User: What surface does this 86-residue minibinder cover on its target, chorismate mutase from Ignavibacteria?

Target: MSSLTHQEAEKLLDDLRDEIDKLDKAIVQLINRRTLYAVYIGRVKGELGLPSYSPEREKEISEKINSYLEEPLTKSALQRIYERIIDESRAIQKEEGTRENMHKNRMK

Starting binder: ESLILRMLKEMRVFDAGNDRAVDGLFREKRDKWAGDAASPNFTPEYRAIGARNAAENQRILAGFREMSRQQKEKIERNIAALEAKQ

The predicted pose of the binder on its target:
């Protein structure tokens, strides 16, 4: 049961929107970092002659993130979000593996 | 420099900037909510919301700082080990 004034309710709405904006910025900053690491993983795989796709690793990631889950986020929602993140990471690693193979001839 | 050493040095630089940016976002929101929690111009209910949100941002900040410290230590150890092999 709320005892907030009308002005406090309006301020809370604005403040929560600002909180979401801040969280979105932090999420993107961490995605940027994760993406850079995916680039480097792709390069290392290219050096080692390993395939970019690892269904075992993707399954490990999916299982680990469930251990971080807290309500009200549902397991299915978290899994759908990470499916997109993993798909993009796989694409980046494939591109970097291909690029590394093309650069094996000479590097300055 | 080997490929791995160059990548570690790039990660060092990127991580330092990323750590500062994310740390700053959570500090700013912690301080904003703490200010609301301390203001006599708000109801006790609103101040309680502020106190809870300040504590949550501080908890996230503390966790992020520890993760950042650990990652920095790993990168620095690996750089040092590779440079010592020269």

Advisor: It covers a long helical face and a short loop near the target's N terminus, from Ser3 to Glu47, where leucines and tyrosines lie among many charged side chains. All structures and outcomes here come from computed predictions, not laboratory measurements. Each candidate is made from and compared with the running best, initially the starting binder.

User: Is mutating the binder's isoleucine 4 to tyrosine, methionine 7 to tyrosine and glutamate 10 to tryptophan bad news for binding?

Advisor: Yes, it is predicted to be bad news. In the binder's first helix, Met7 rests against target Tyr40 and Arg43, Glu10 hydrogen-bonds to that tyrosine, and Ile4 grazes target Val44. Three large rings may crowd this patch, but the candidate has no reliable pose and no single mutation can be blamed.

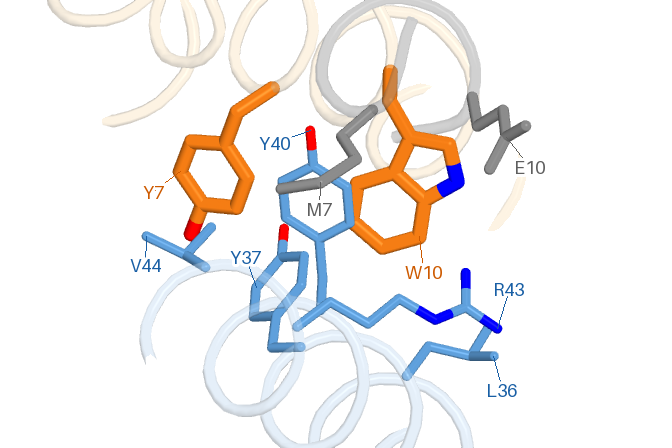
Methionine 7 to tyrosine and glutamate 10 to tryptophan near target Tyr40 and Arg43, with old side chains gray, new ones orange and target residues blue. Throughout, dashed lines are the polar contacts of just the one model drawn; the text follows the consensus of the predictions, so the two can differ.

User: Is isoleucine 49 to threonine an upgrade?

Advisor: No, a predicted downgrade. Ile49, in the binder's second helix, nestles against target Leu4 and Leu12. The candidate cannot be placed with confidence, but a smaller, polar threonine probably covers these leucines poorly.

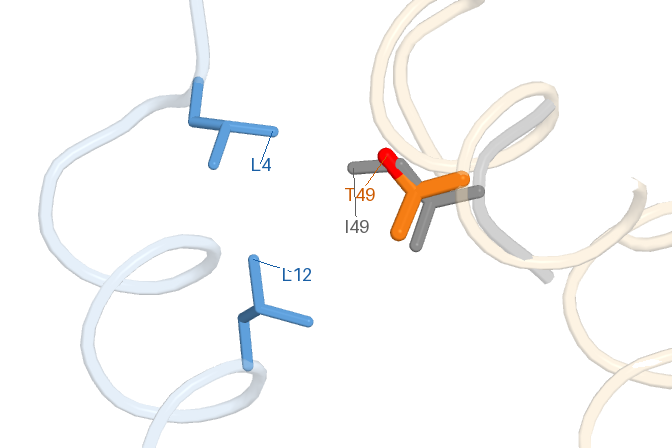
Isoleucine 49 to threonine beside target Leu4 and Leu12.

User: Should I expect phenylalanine 42 to tyrosine, with isoleucine 75 to phenylalanine, to boost binding?

Advisor: No, expect no real change. In the binder's loop, Phe42 touches target Glu8 and Lys11, while tyrosine keeps only the lysine contact. Second-helix position 75 merely brushes target Tyr37 either way. Neither mutation is kept.

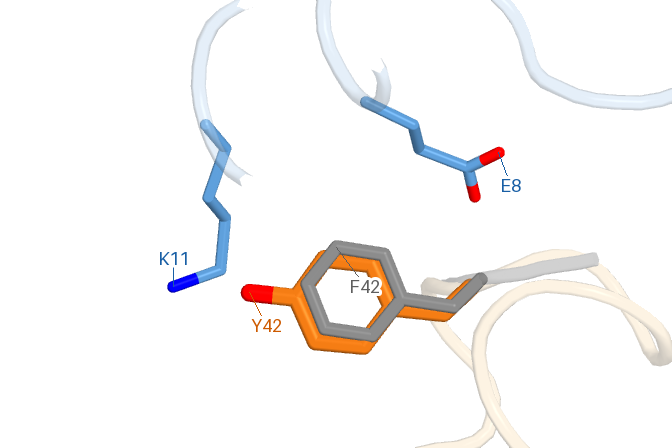
Phenylalanine 42 to tyrosine beside target Glu8 and Lys11.

User: Is aspartate 15 to asparagine a favourable change?

Advisor: No, it is modelled as unfavourable. The binder's first-helix Asp15 forms a salt bridge with target Arg33 and a hydrogen bond with target Tyr37. Asparagine is similar in size but neutral, suggesting that the charge matters, though there is no dependable pose to confirm this.

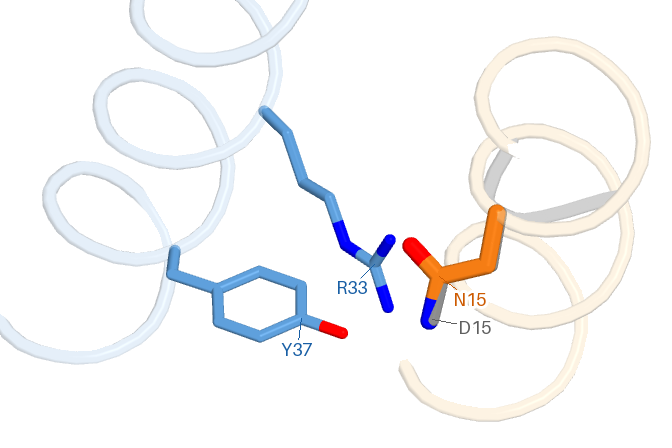
Aspartate 15 to asparagine, overlaid on the earlier pose, with target Arg33 and Tyr37.

User: Is leucine 25 to glutamate bad news?

Advisor: No, neither good nor bad in the predictions. First-helix Leu25 lies against target Lys22, Lys25 and Ala26. Glutamate touches only Lys25 but forms a salt bridge with it, plausibly offsetting the lost packing. Leucine stays.

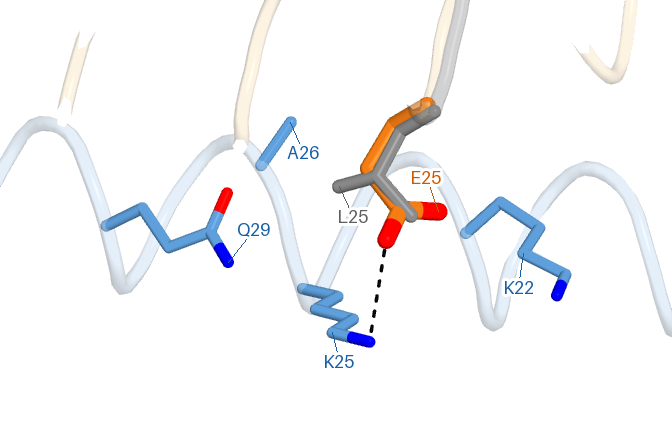
Leucine 25 to glutamate beside target Lys22, Lys25 and Ala26.

User: Is isoleucine 4 to threonine, with threonine 43 to tyrosine, an upgrade?

Advisor: No, a computed downgrade. Binder Ile4 hardly reaches the target, whereas loop residue Thr43 hydrogen-bonds to target Glu8 through both backbone and side chain. Tyrosine may disrupt that close fit, but the candidate's placement is uncertain and neither mutation is tested alone.

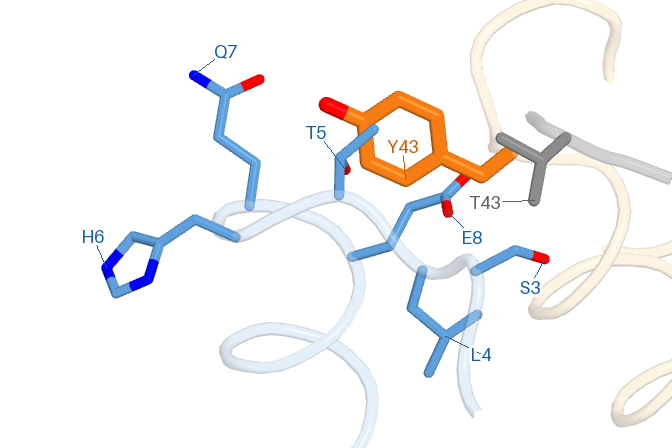
Threonine 43 to tyrosine, overlaid on the earlier pose, with target Ser3 through Glu8.

User: Should I expect a boost from tyrosine 46 to glutamate plus isoleucine 49 to leucine?

Advisor: No, expect a decline. Both original second-helix residues cover target Leu4 and Leu12. Tyr46 also touches target Glu8 and Lys11 and hydrogen-bonds to target Asp15. No trustworthy pose emerges to show what replaces these contacts.

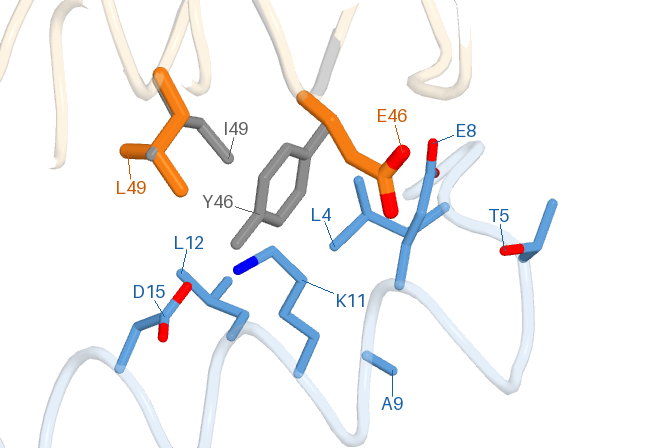
Tyrosine 46 to glutamate and isoleucine 49 to leucine, overlaid on the earlier pose, with target Leu4, Leu12 and Asp15.

User: Is tyrosine 46 to glutamate favourable by itself?

Advisor: No, it is predicted to be unfavourable even alone. The pose is again uncertain, but glutamate probably sacrifices the ring's packing and brings negative charge near target Glu8 and Asp15. The effect of leucine at binder position 49 remains unknown.

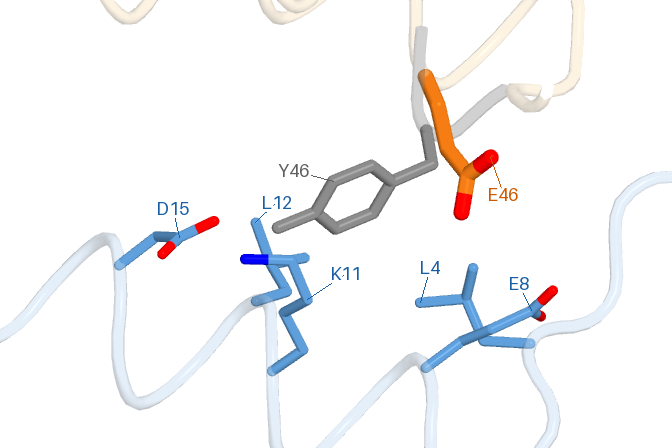
Tyrosine 46 to glutamate among target Leu4, Glu8, Lys11, Leu12 and Asp15.

User: Is phenylalanine 14 to glutamine bad news?

Advisor: No, predicted binding is about the same. First-helix Phe14 spans target Asn32, Arg33 and Leu36, while glutamine touches only the leucine. The ring's extra contacts seem dispensable, though the running best retains it.

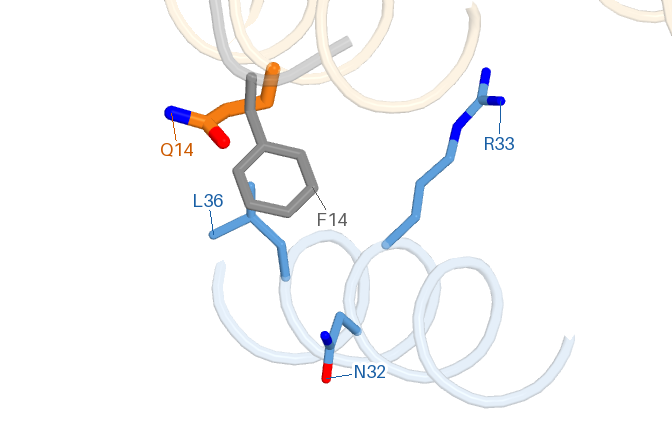
Phenylalanine 14 to glutamine beside target Asn32, Arg33 and Leu36.

User: Is methionine 11 to phenylalanine an upgrade?

Advisor: No, more of a sidegrade in the predictions. First-helix Met11 sits against target Tyr37 and Tyr40, and phenylalanine adds target Leu36. Either hydrophobic side chain appears to fit, and methionine stays.

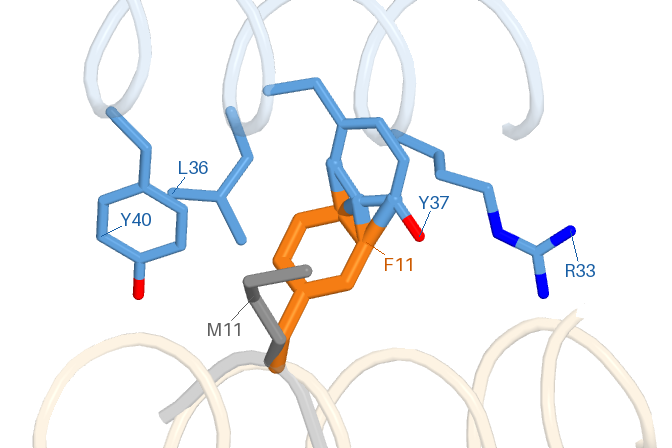
Methionine 11 to phenylalanine beside target Leu36, Tyr37 and Tyr40.

User: Should I expect glutamate 28 to methionine to boost binding?

Advisor: Yes, a boost is predicted. First-helix Glu28 has no lasting target contact, whereas methionine leans on target Lys22. Lysine has a hydrocarbon stem beneath its charge, which likely suits a flexible, nonpolar partner. This candidate becomes the running best.

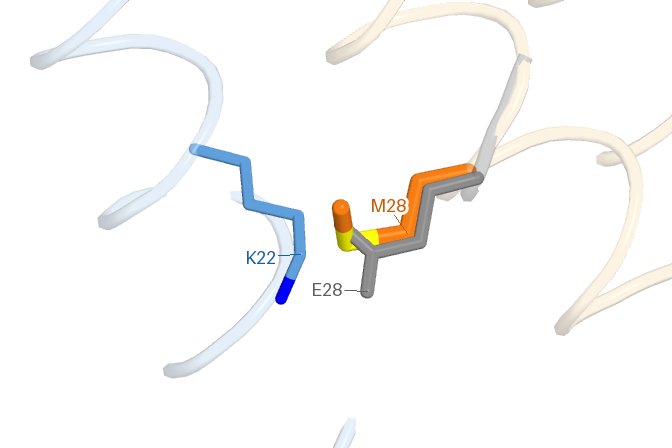
Glutamate 28 to methionine beside target Lys22.

User: Is phenylalanine 42 to leucine a favourable change?

Advisor: Yes, it is modelled as favourable. The loop residue keeps its contact with target Lys11 and drops Glu8. Nearby, binder Tyr46 gains a hydrogen bond to the backbone of target Leu12, while binder Trp33 loses contact with that leucine. Tyrosine at position 42 also drops Glu8, without evident benefit, so the gain may instead come from a smaller side chain letting its neighbours settle. Leu42 is carried forward.

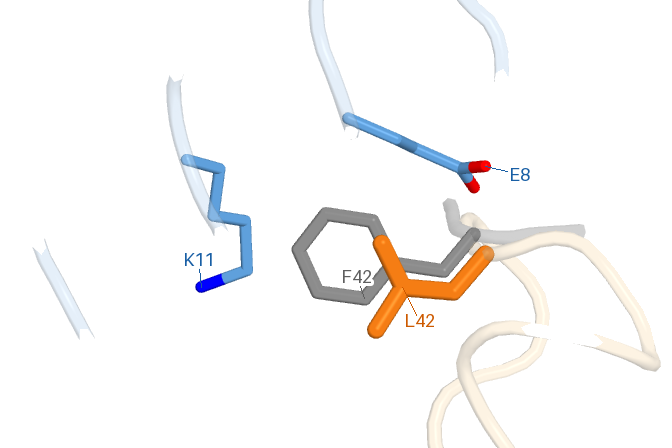
Phenylalanine 42 to leucine beside target Glu8 and Lys11.

User: Is glutamine 71 to phenylalanine bad news?

Advisor: Yes, bad news for predicted binding. Second-helix Gln71 hydrogen-bonds to target Tyr37. Phenylalanine cannot make that bond and only skims target Arg33, apparently offering little in return.

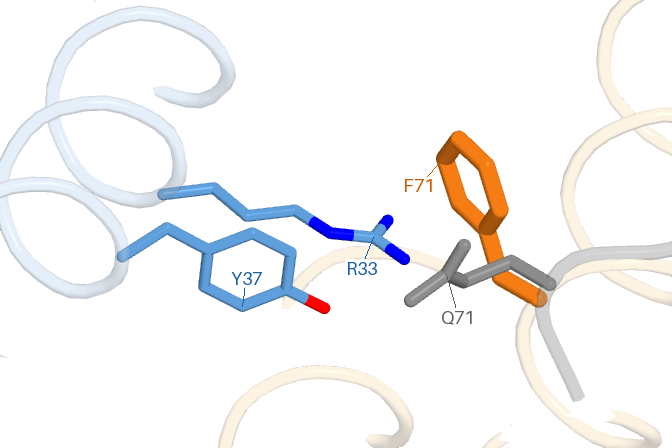
Glutamine 71 to phenylalanine near target Arg33 and Tyr37.

User: Is aspartate 36 to glutamate an upgrade?

Advisor: No, a computed sidegrade. Either acid at this first-helix position pairs with target Lys11 while sitting near the like charge of target Asp15. The extra length seems to leave that balance intact, and aspartate stays.

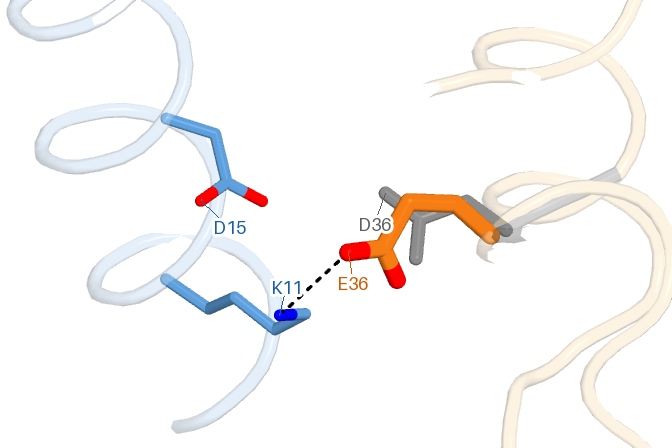
Aspartate 36 to glutamate beside target Lys11 and Asp15.

User: Should I expect a boost from methionine 7 to isoleucine plus lysine 29 to serine?

Advisor: Yes, the predictions make a boost likely. Position 7 keeps its contact with target Tyr40. Further along the first helix, Lys29 lies against target Glu19, Lys22 and Leu23 and forms a salt bridge with the glutamate. Serine simply hydrogen-bonds to Glu19.

Elsewhere, binder Leu3 gains packing and Glu10 a salt bridge with target Arg43. Binder Trp33 shifts its packing from target Leu16 to Glu19, and binder Asn57 loses its hydrogen bond to that glutamate. The helix may sit better overall, though neither mutation can take sole credit. Both join the running best.

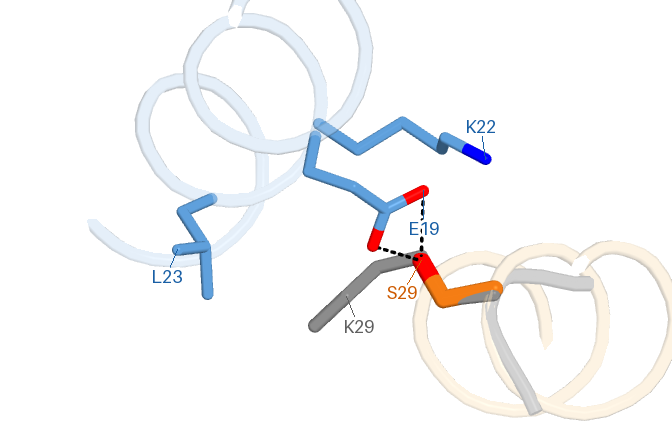
Lysine 29 to serine beside target Glu19, Lys22 and Leu23.

User: Is phenylalanine 14 to methionine, with glutamate 45 to tyrosine, favourable?

Advisor: No, it is predicted to be strongly unfavourable. Position 14 trades target Asn32 for Tyr37. Second-helix Glu45 hydrogen-bonds to target Ser3 and the backbone of Ser3 and Leu4, whereas tyrosine only rests against them. The binder also loses Glu10's salt bridge, Phe26's contact with target Ala26 and Ile49's with target Leu4. Such scattered losses suggest a shifted fit, which either mutation could cause.

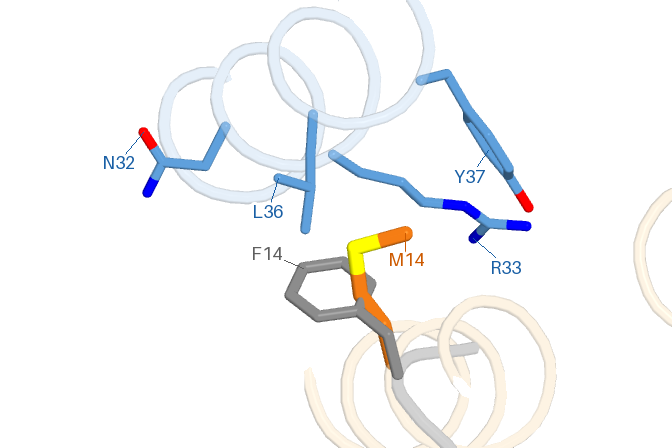
Phenylalanine 14 to methionine beside target Asn32, Arg33, Leu36 and Tyr37.

User: Is combining arginine 6 to glutamine, glutamate 45 to alanine and asparagine 57 to phenylalanine bad news?

Advisor: No, it is good news in the predictions. First-helix position 6 has no consistent target contact either way. Ala45 gives up the hydrogen bonds but still touches target Ser3. In the second helix, Asn57 scarcely reaches target Glu19, while phenylalanine presses against both Glu19 and Leu23. Binder Phe26 leaves that leucine, and binder Trp33 moves its packing from Glu19 back to target Leu16.

The new ring may bury more nonpolar surface, but its contribution is not isolated. All three mutations are kept.

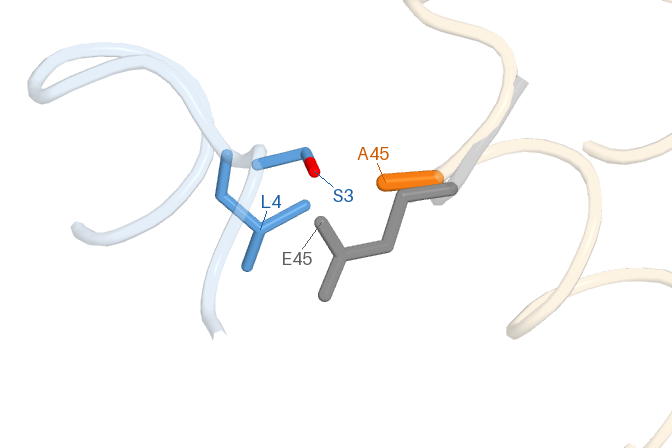
Glutamate 45 to alanine beside target Ser3 and Leu4.

User: Is asparagine 18 to glutamine, with tyrosine 46 to leucine, an upgrade?

Advisor: No, a large predicted downgrade. First-helix Asn18 hydrogen-bonds to target Arg33 and the backbone of Gln29, while the longer glutamine engages only Gln29. Leu46 still touches target Leu4 and Glu8, but loses tyrosine's packing against Lys11 and Leu12 and both its hydrogen bonds. Binder Leu3, Val22 and Thr43 each lose a contact too. Losing tyrosine is a plausible cause, given the glutamate result there, but position 18 may contribute.

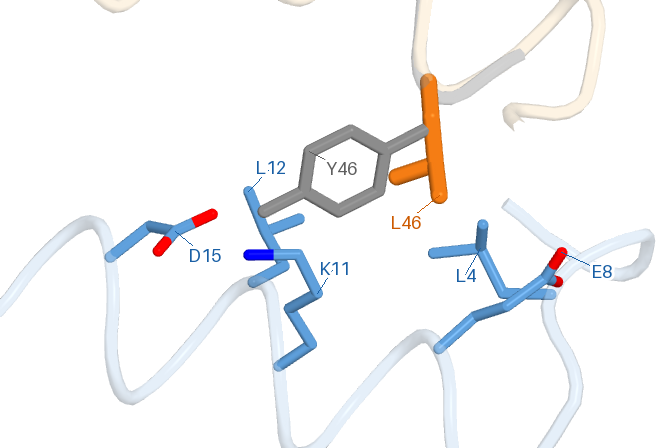
Tyrosine 46 to leucine among target Leu4, Glu8, Lys11, Leu12 and Asp15.

User: Which candidate is best overall?

Advisor: The one combining arginine 6 to glutamine, methionine 7 to isoleucine, glutamate 28 to methionine, lysine 29 to serine, phenylalanine 42 to leucine, glutamate 45 to alanine and asparagine 57 to phenylalanine. Its predicted binding is far better than the start's, and its interface is modelled with confidence.

Final binder: ESLILQILKEMRVFDAGNDRAVDGLFRMSRDKWAGDAASPNLTPAYRAIGARNAAEFQRILAGFREMSRQQKEKIERNIAALEAKQ

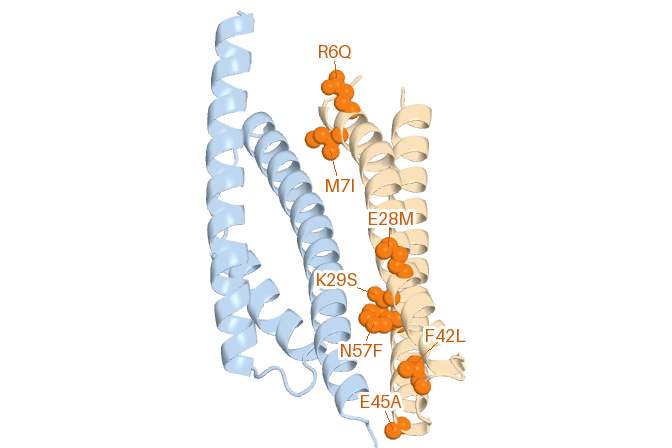
The final complex, with the target pale blue, the binder pale orange and side chains that differ from the start as orange spheres.

User: What does this target want from a binder?

Advisor: The predictions favour nonpolar cover held in place by specific polar contacts. Around target Leu4, Glu8 and Leu12, that means binder Tyr46 for both packing and hydrogen bonds, hydrophobic Ile49, leucine over an aromatic at 42, and probably a small hydrogen-bonding residue like Thr43.

In the middle, they favour methionine at 28 against target Lys22. Small, polar Ser29 and aromatic Phe57 join binder Trp33 around target Glu19, though both mutations are supported only in combinations.

Toward the far end, target Arg33 and Tyr37 are best matched by binder Asp15's negative charge and probably the amides of Asn18 and Gln71, although Gln71's bond is absent from the final interface. Target Tyr40 takes hydrophobic side chains at binder positions 7 and 11 and a hydrogen bond from Glu10.

Binder positions 11, 14, 25 and 36 tolerate some variation. The predictions argue against neutralising binder Asp15, replacing Tyr46, making position 49 polar or putting phenylalanine at 71, and, less certainly, against large rings at 4, 7, 10, 43 and 45.